# Shaping a minibinder against a DUF736 protein

A leucine on a loop of the target, touched by both helices of the starting binder, is the landmark of this site. The target is a DUF736 domain-containing protein from Sphingomonadaceae, possibly shown as a single domain, and the binder is a 63-residue minibinder.

Target sequence: MIDIGTFEVVDDGFKGRIRTLCLDAEIVVHALRSHDRAISGYDVRLGPDAFGTRIGCGVSRVNGALGPCIELLLDDPSFAAPIRATLYPSLLGGGRHDLFWSKPSGRWKIE

Starting binder: SGEEEERERKLEEFLPNLEIKAIMLRKAARAIRSGALSGRERRQTIARARKILRRLMRQAAAI

This is the structural model for those sequences.
Amino acid sequence: MIDIGTFEVVDDGFKGRIRTLCLDAEIVVHALRSHDRAISGYDVRLGPDAFGTRIGCGVSRVNGALGPCIELLLDDPSFAAPIRATLYPSLLGGGRHDLFWSKPSGRWKIE
Amino acid sequence: SGEEEERERKLEEFLPNLEIKAIMLRKAARAIRSGALSGRERRQTIARARKILRRLMRQAAAI
Repeated sequence: MIDIGTFEVVDDGFKGRIRTLCLDAEIVVHALRSHDRAISGYDVRLGPDAFGTRIGCGVSRVNGALGPCIELLLDDPSFAAPIRATLYPSLLGGGRHDLFWSKPSGRWKIE
Repeated sequence: SGEEEERERKLEEFLPNLEIKAIMLRKAARAIRSGALSGRERRQTIARARKILRRLMRQAAAI
């Protein structure tokens, strides 16, 4: 597990920054709302607003051990493979969230 | 056996959770040490950390 970003709750989802070796960018995780205003998913875009280049999507989950979280799938032509990462509420509170990257299950063979 | 499979499943769930919580706890400690948190924020952060530690201990005991 690697902490790759910090995010804050905003009116329409989350806003924060991803920092990895090859990705250092402001990111918006924009809530998609159904007719009844319930969140049906998330659209992930380059910031600073929700109208930038789309780089992925997200879904709400409940992890039994960790509680509520948001699973993100990030995919861009510059990526060798899609990036899976998960937003969790920070211990610091105040709507702060941390983005964690994990290795894909079933190890890849590098050729 | 079914007991070994259940123990392995619990371990596979526990290890990623432990790793994430360790990172979160380290970030909380750095924030407290830096003085960036108000007295109220610091107390709330410590309370959340205590809950995390208790939950981790329960999960470990169940393996």

Every structure here is computed, and every outcome is a model's estimate of the interface, not a measurement.

That leucine is the target's Leu91. The site also includes Tyr88, Phe100, Asp3 and Asp98 on strands, and Met1, Ala65, Leu66 and Leu92 in loops. Each trial makes one change to the working design, the best binder so far.

## Trial 1: I23Y

Does the I23Y variant bind more or less avidly than the working design?

Prediction: Less avidly. The binder's Ile23, in the first helix, rests against the target's Phe100. With tyrosine there, the model cannot place the binder reliably. Aromatic rings often pair well, but this spot probably suits a more compact side chain.

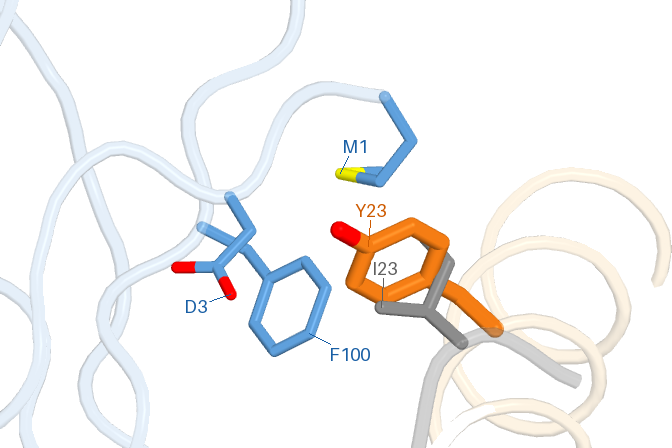
I23Y beside the target's Met1, Asp3 and Phe100, with the old side chain gray, the new one orange and target residues blue. Each close-up shows one of several predicted models, with close polar atoms joined by dashes; only those that persist from model to model count as bonds in the text.

## Trial 2: E13D

Does E13D help, hurt or make no difference?

Prediction: No real difference. Neither glutamate nor aspartate at this first-helix position keeps a lasting contact with the target, so shortening the acid probably costs the interface little.

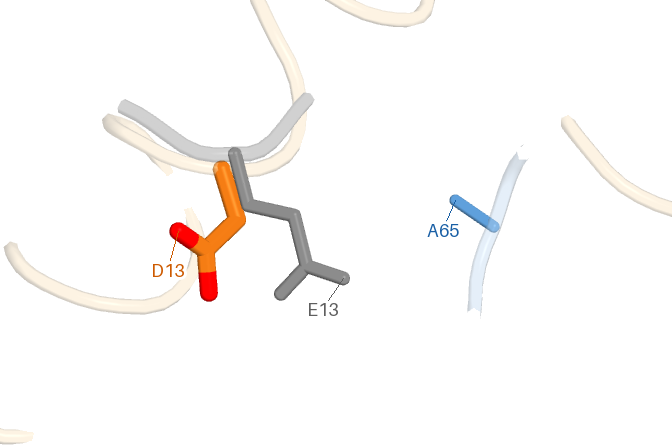
E13D with the target's Ala65.

## Trial 3: R48E

What would you expect from R48E?

Prediction: Weaker binding, likely. From the second helix, the binder's Arg48 lies against the target's Leu91 and hydrogen-bonds to its backbone. The glutamate variant has no dependable docking. Glutamate is shorter and cannot donate a hydrogen bond, so it probably fails at both jobs.

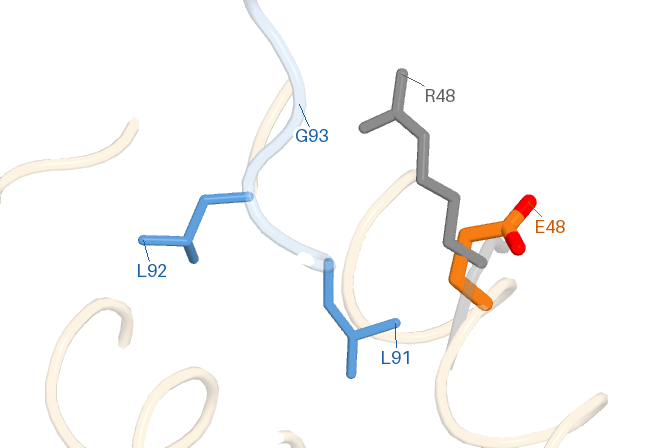
R48E with the target's Leu91, Leu92 and Gly93.

## Trial 4: L37V

Does L37V help or harm binding?

Prediction: Neither, really. Leu37, in the loop between the binder's helices, only grazes the target's Leu92, and valine does the same. So light a contact seems to tolerate a smaller nonpolar group.

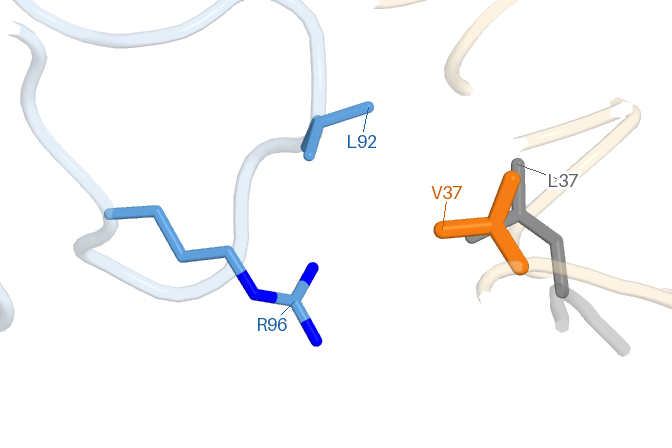
L37V with the target's Leu92 and Arg96.

## Trial 5: A28E

Does the A28E variant hold the target more or less avidly?

Prediction: Less avidly. The binder's Ala28, in the first helix, sits against the target's Leu91, and glutamate leaves the binding geometry uncertain. A methyl group lets the helix come close, whereas glutamate probably pushes both bulk and charge into a greasy contact.

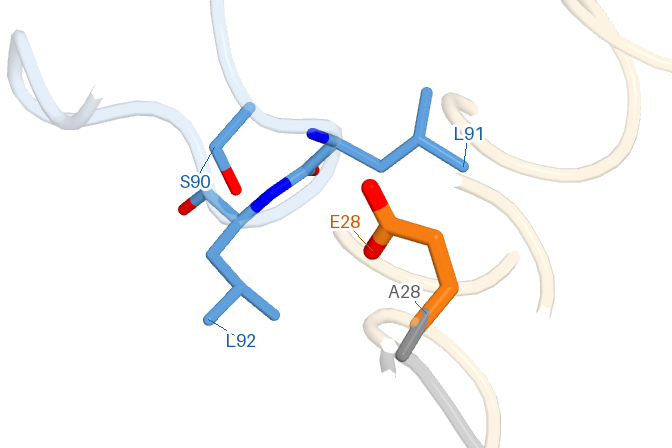
A28E, laid onto the earlier design's pose, with the target's Ser90, Leu91 and Leu92.

## Trial 6: A31L

How would you rate A31L: helpful, harmful or neutral?

Prediction: Harmful. The binder's Ala31, one turn further along, brushes the target's Leu92. Leucine could in principle enlarge that contact, but no trustworthy complex emerges. There may be too little room for it.

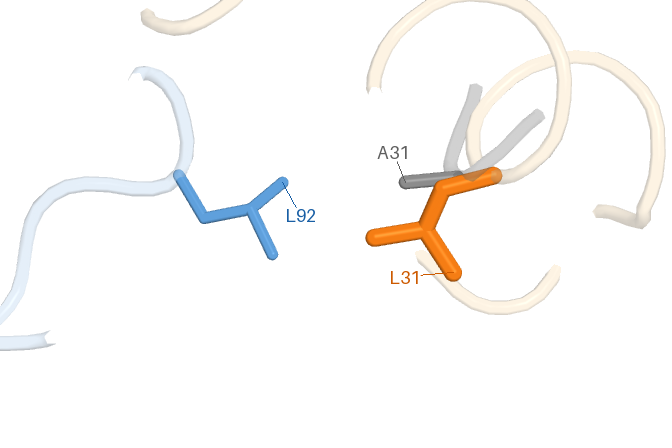
A31L with the target's Leu92.

## Trial 7: M24Y

What would you expect if the binder carried M24Y?

Prediction: Weaker binding, probably. The binder's Met24 reaches from the first helix to the target's Tyr88, Leu91 and Phe100. With tyrosine, the model settles on no clear arrangement. Methionine can bend to fit among these side chains, which a rigid ring probably cannot.

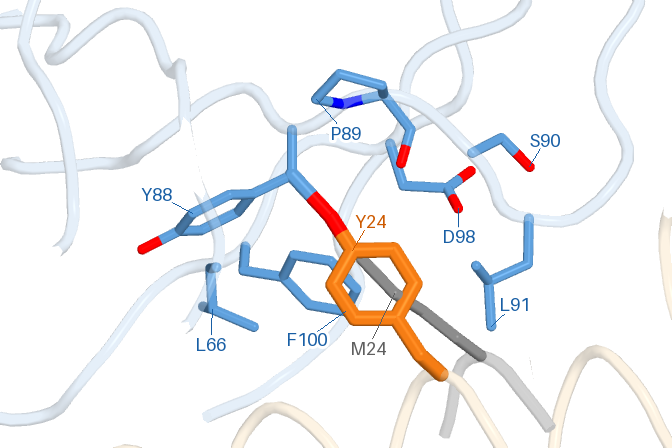
M24Y with target residues including Tyr88, Leu91 and Phe100.

## Trial 8: N17L

Put plainly, does N17L help or harm?

Prediction: It helps. The binder's Asn17, in the first helix, lies against the target's Ala65 and Leu66, and leucine keeps the same partners. Both are nonpolar, so a hydrocarbon probably suits them better than an amide that prefers water. The binder's Lys27 also gains a hydrogen bond to the target's Thr6. N17L joins the working design.

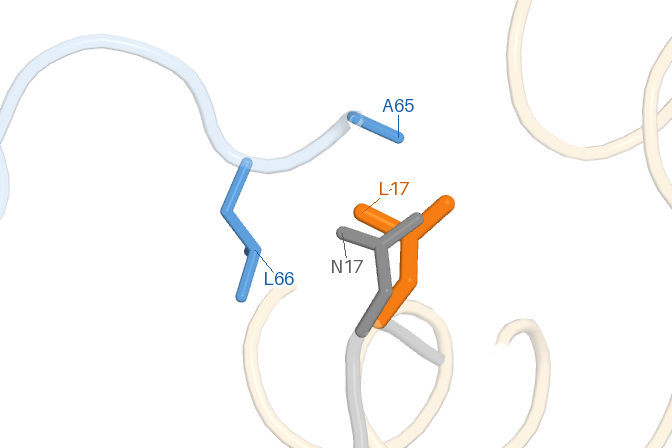
N17L with the target's Ala65 and Leu66.

## Trial 9: L53G

Is binding more or less avid with L53G?

Prediction: Less avid. Position 53, in the second helix, has no regular target contact as leucine or glycine. The variant even adds contacts, from the binder's Lys21 to the target's Leu66 and from Ala31 to the target's Leu92, so the contacts do not explain the decline. Glycine can loosen a helix, though that is only a possibility here.

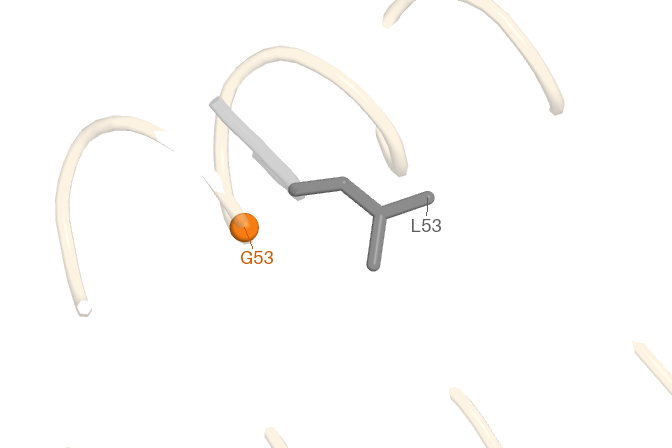
L53G, with no target residue close enough to draw.

## Trial 10: S34A

Is S34A helpful, harmful or neutral?

Prediction: Neutral. Neither serine nor alanine at this first-helix position engages the target consistently, so the hydroxyl appears dispensable.

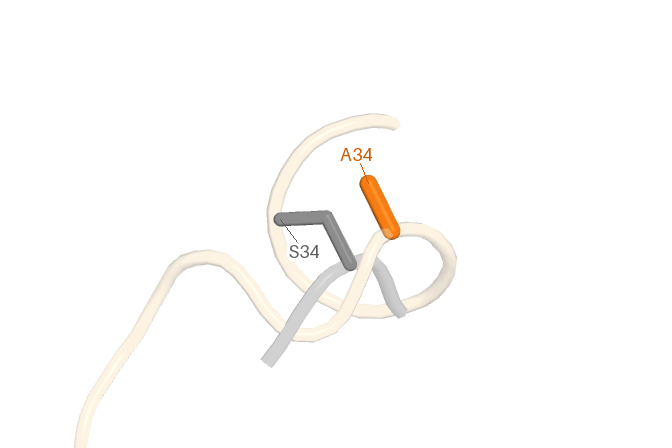
S34A, with no target residue near enough to show.

## Trial 11: E19F

What do you expect E19F to do?

Prediction: Weaken binding, most likely. The binder's Glu19, in the first helix, leans on the target's Met1. Phenylalanine is a common partner for methionine, yet the variant's placement is doubtful. This position may prefer a flexible, polar side chain to a bulky ring.

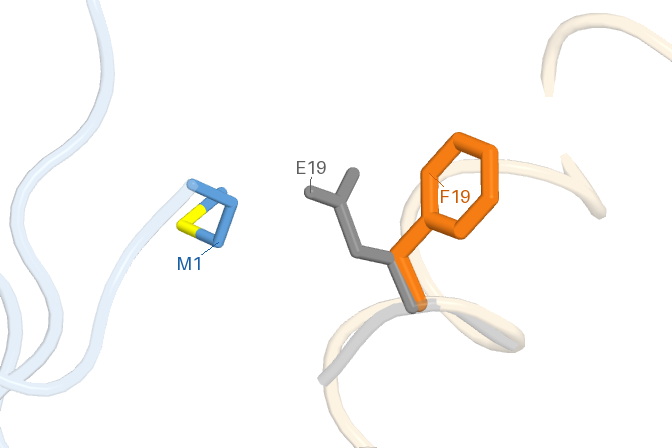
E19F with the target's Met1.

## Trial 12: A28E

With Leu17 now in the binder, does A28E help or harm?

Prediction: It harms, and badly. The binder's Ala28 still presses on the target's Leu91, and glutamate again yields no reliable complex. Leu17 evidently cannot make up for what is probably a large, charged group in a tight nonpolar space.

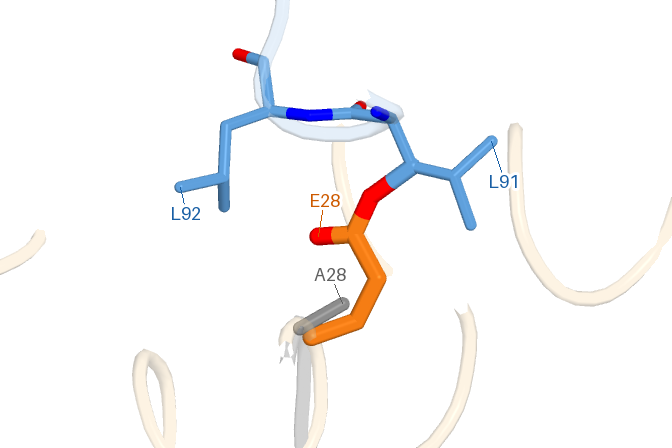
A28E with the target's Leu91 and Leu92.

## Trial 13: E19Q

Does the E19Q variant bind more or less avidly?

Prediction: About equally avidly. Glutamine rests on the target's Met1 just as the binder's Glu19 does. The two are nearly the same shape, which suggests that the negative charge itself is not required.

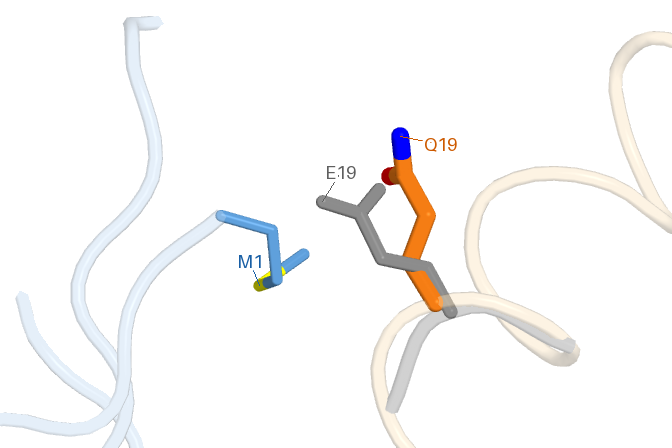
E19Q with the target's Met1.

## Trial 14: I20A

Rate I20A: does it help, hurt or change nothing?

Prediction: It hurts greatly. The binder's Ile20, in the first helix, nestles among the target's Met1, Leu66, Tyr88 and Phe100. With alanine, the model finds no convincing fit. A methyl group probably leaves a hollow in the middle of this hydrophobic cluster.

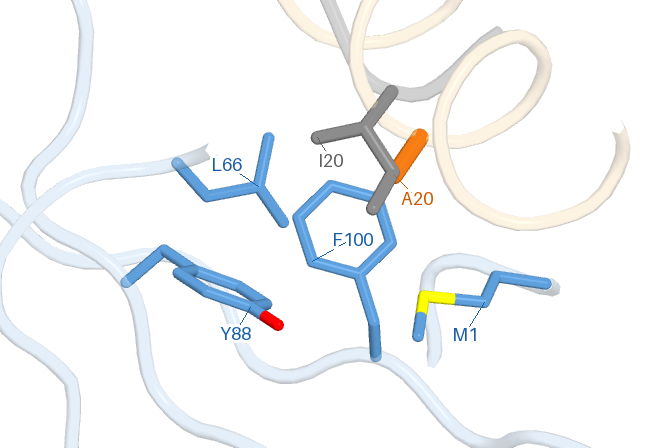
I20A with the target's Met1, Leu66, Tyr88 and Phe100.

## Trial 15: T45V

What would you expect of T45V?

Prediction: Roughly unchanged binding. The binder's Thr45, in the second helix, skims the target's Leu91 and Leu92. Valine, with a methyl in place of the hydroxyl, settles against Leu92, while the binder's Glu41 loses a salt bridge to the target's Arg96. The gain and loss may cancel.

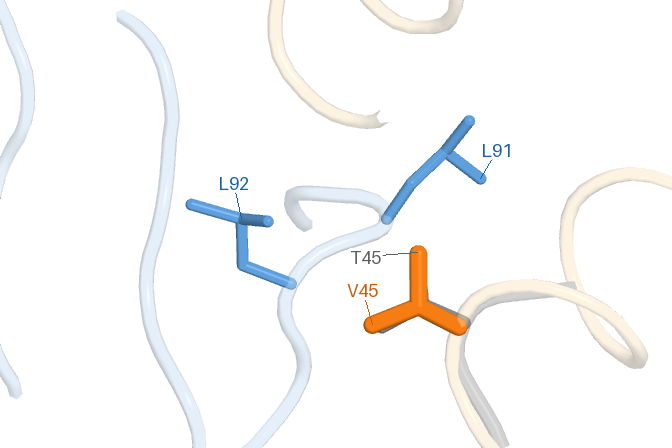
T45V with the target's Leu91 and Leu92.

## Trial 16: E19K

Does E19K help the binder or harm it?

Prediction: It harms. Lysine gives up the contact that the binder's Glu19 makes with the target's Met1. Elsewhere, the binder's Arg55 leaves the target's Ala65, while Lys21 meets the target's Leu66. Taken with the glutamine and phenylalanine variants, this suggests that position 19 wants a glutamate-shaped, polar side chain with no positive charge.

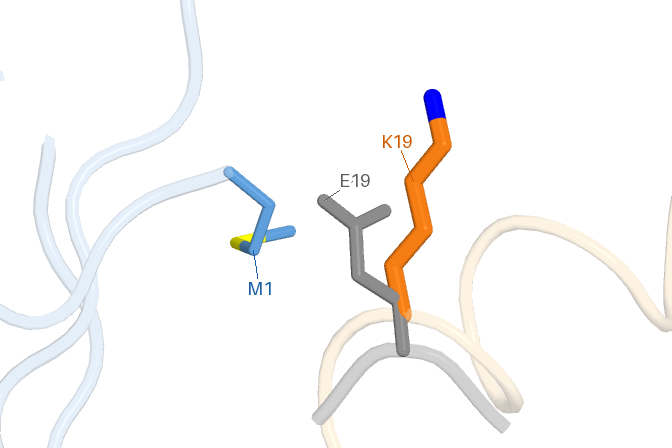
E19K with the target's Met1.

## Trial 17: L25E

Will the L25E variant bind more or less avidly?

Prediction: Far more avidly. The binder's Leu25, in the first helix, lies against the target's Leu91, which glutamate hardly reaches. Other contacts shift, however. The binder's Thr45 now meets Leu91 and hydrogen-bonds to its backbone, and Leu37 closes on the target's Leu92. Meanwhile Leu17 leaves the target's Ala65, and Lys27 loses its hydrogen bond to the target's Thr6 and its packing against Asp98.

The benefit is probably indirect, with the target's loop seating better against the binder's second helix and loop once Leu25 is gone. L25E is carried forward alongside N17L.

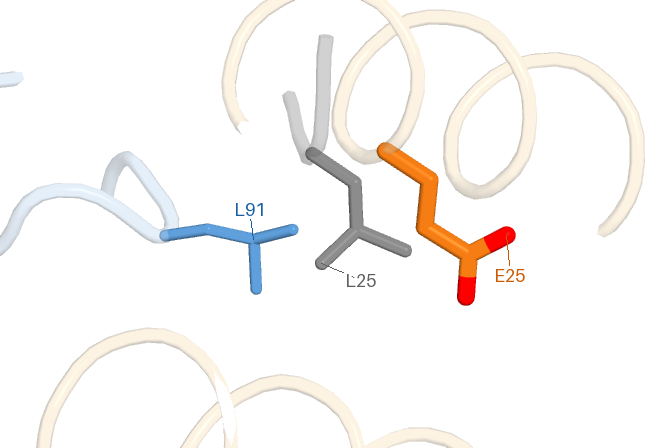
L25E with the target's Leu91.

## Trial 18: L53G

With Glu25 in place, is L53G helpful, harmful or neutral?

Prediction: Neutral. Once again, neither residue at position 53 stays in touch with the target. The same change is unfavorable in trial 9, so its cost seems to depend on the rest of the binder, for reasons the contacts do not reveal.

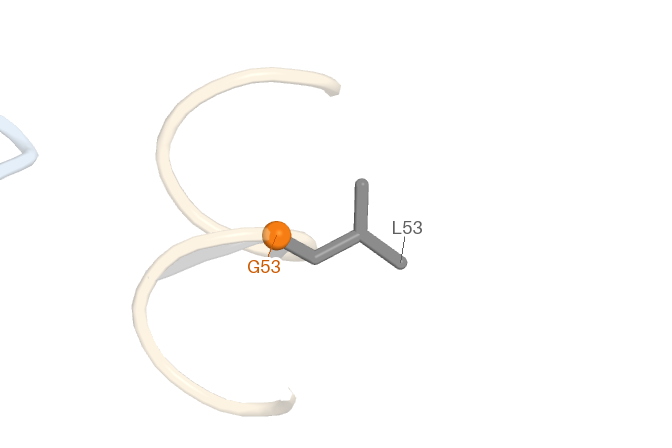
L53G, with no target residue within drawing range.

## Trial 19: R48Y

What would you expect from R48Y?

Prediction: Much weaker binding. The binder's Arg48 now lies against the target's Leu91 and Gly93, still hydrogen-bonding to the Leu91 backbone. Tyrosine keeps the Leu91 packing but loses the rest. As with glutamate, the likely shortfall is arginine's long, flexible reach to that backbone.

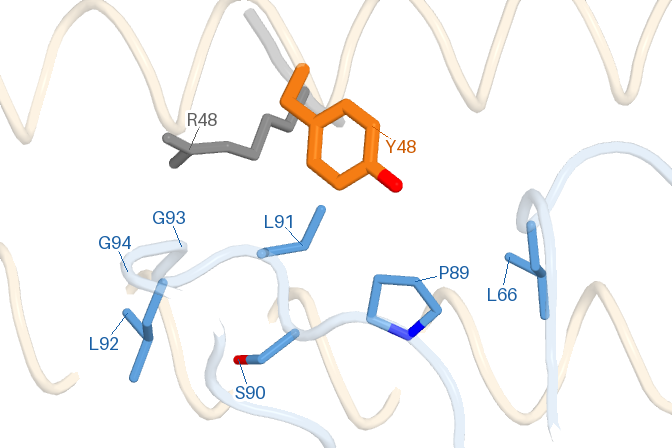
R48Y with the target's Leu66 and the stretch from Pro89 to Gly94.

## The resulting design

The best design carries N17L and L25E. It is predicted to bind far better than the start, and its interface is modelled with confidence.

Final binder: SGEEEERERKLEEFLPLLEIKAIMERKAARAIRSGALSGRERRQTIARARKILRRLMRQAAAI

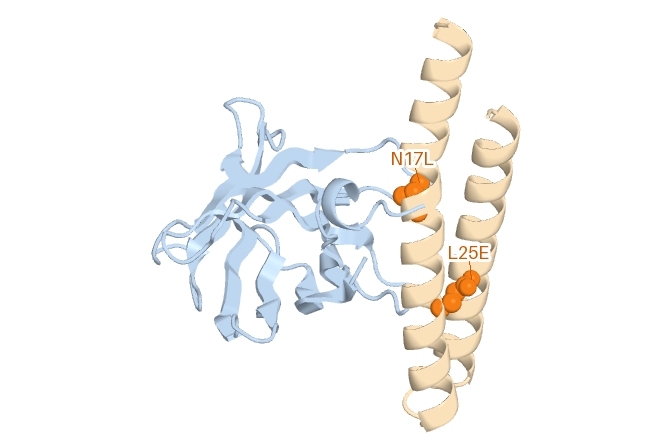
The whole final complex, with the target pale blue, the binder pale orange and the side chains that differ from the start as orange spheres.

## What this target wants

The predictions favor a close nonpolar fit over the target's Met1, Leu66, Tyr88, Leu91 and Phe100. On the binder, that means a substantial aliphatic side chain such as isoleucine at 20, isoleucine at 23, flexible methionine at 24, and leucine over asparagine at 17.

Around the target's Leu91 and Leu92, they favor small alanines at binder positions 28 and 31, arginine at 48 to reach the backbone, and glutamate over leucine at 25, which brings Thr45 to that backbone too. Beside the target's Met1, glutamate or glutamine suits position 19. The binder's Lys27 forms modelled salt bridges with the target's Asp3 and Asp98, though no trial changes it.

The predictions argue against the aromatic rings tried at 19, 23, 24 and 48, glutamate at 28 or 48, lysine at 19, leucine at 31 and alanine at 20. Glycine at 53 is neutral at best, while conservative swaps at 13, 34, 37 and 45 matter little in the designs where they are tried.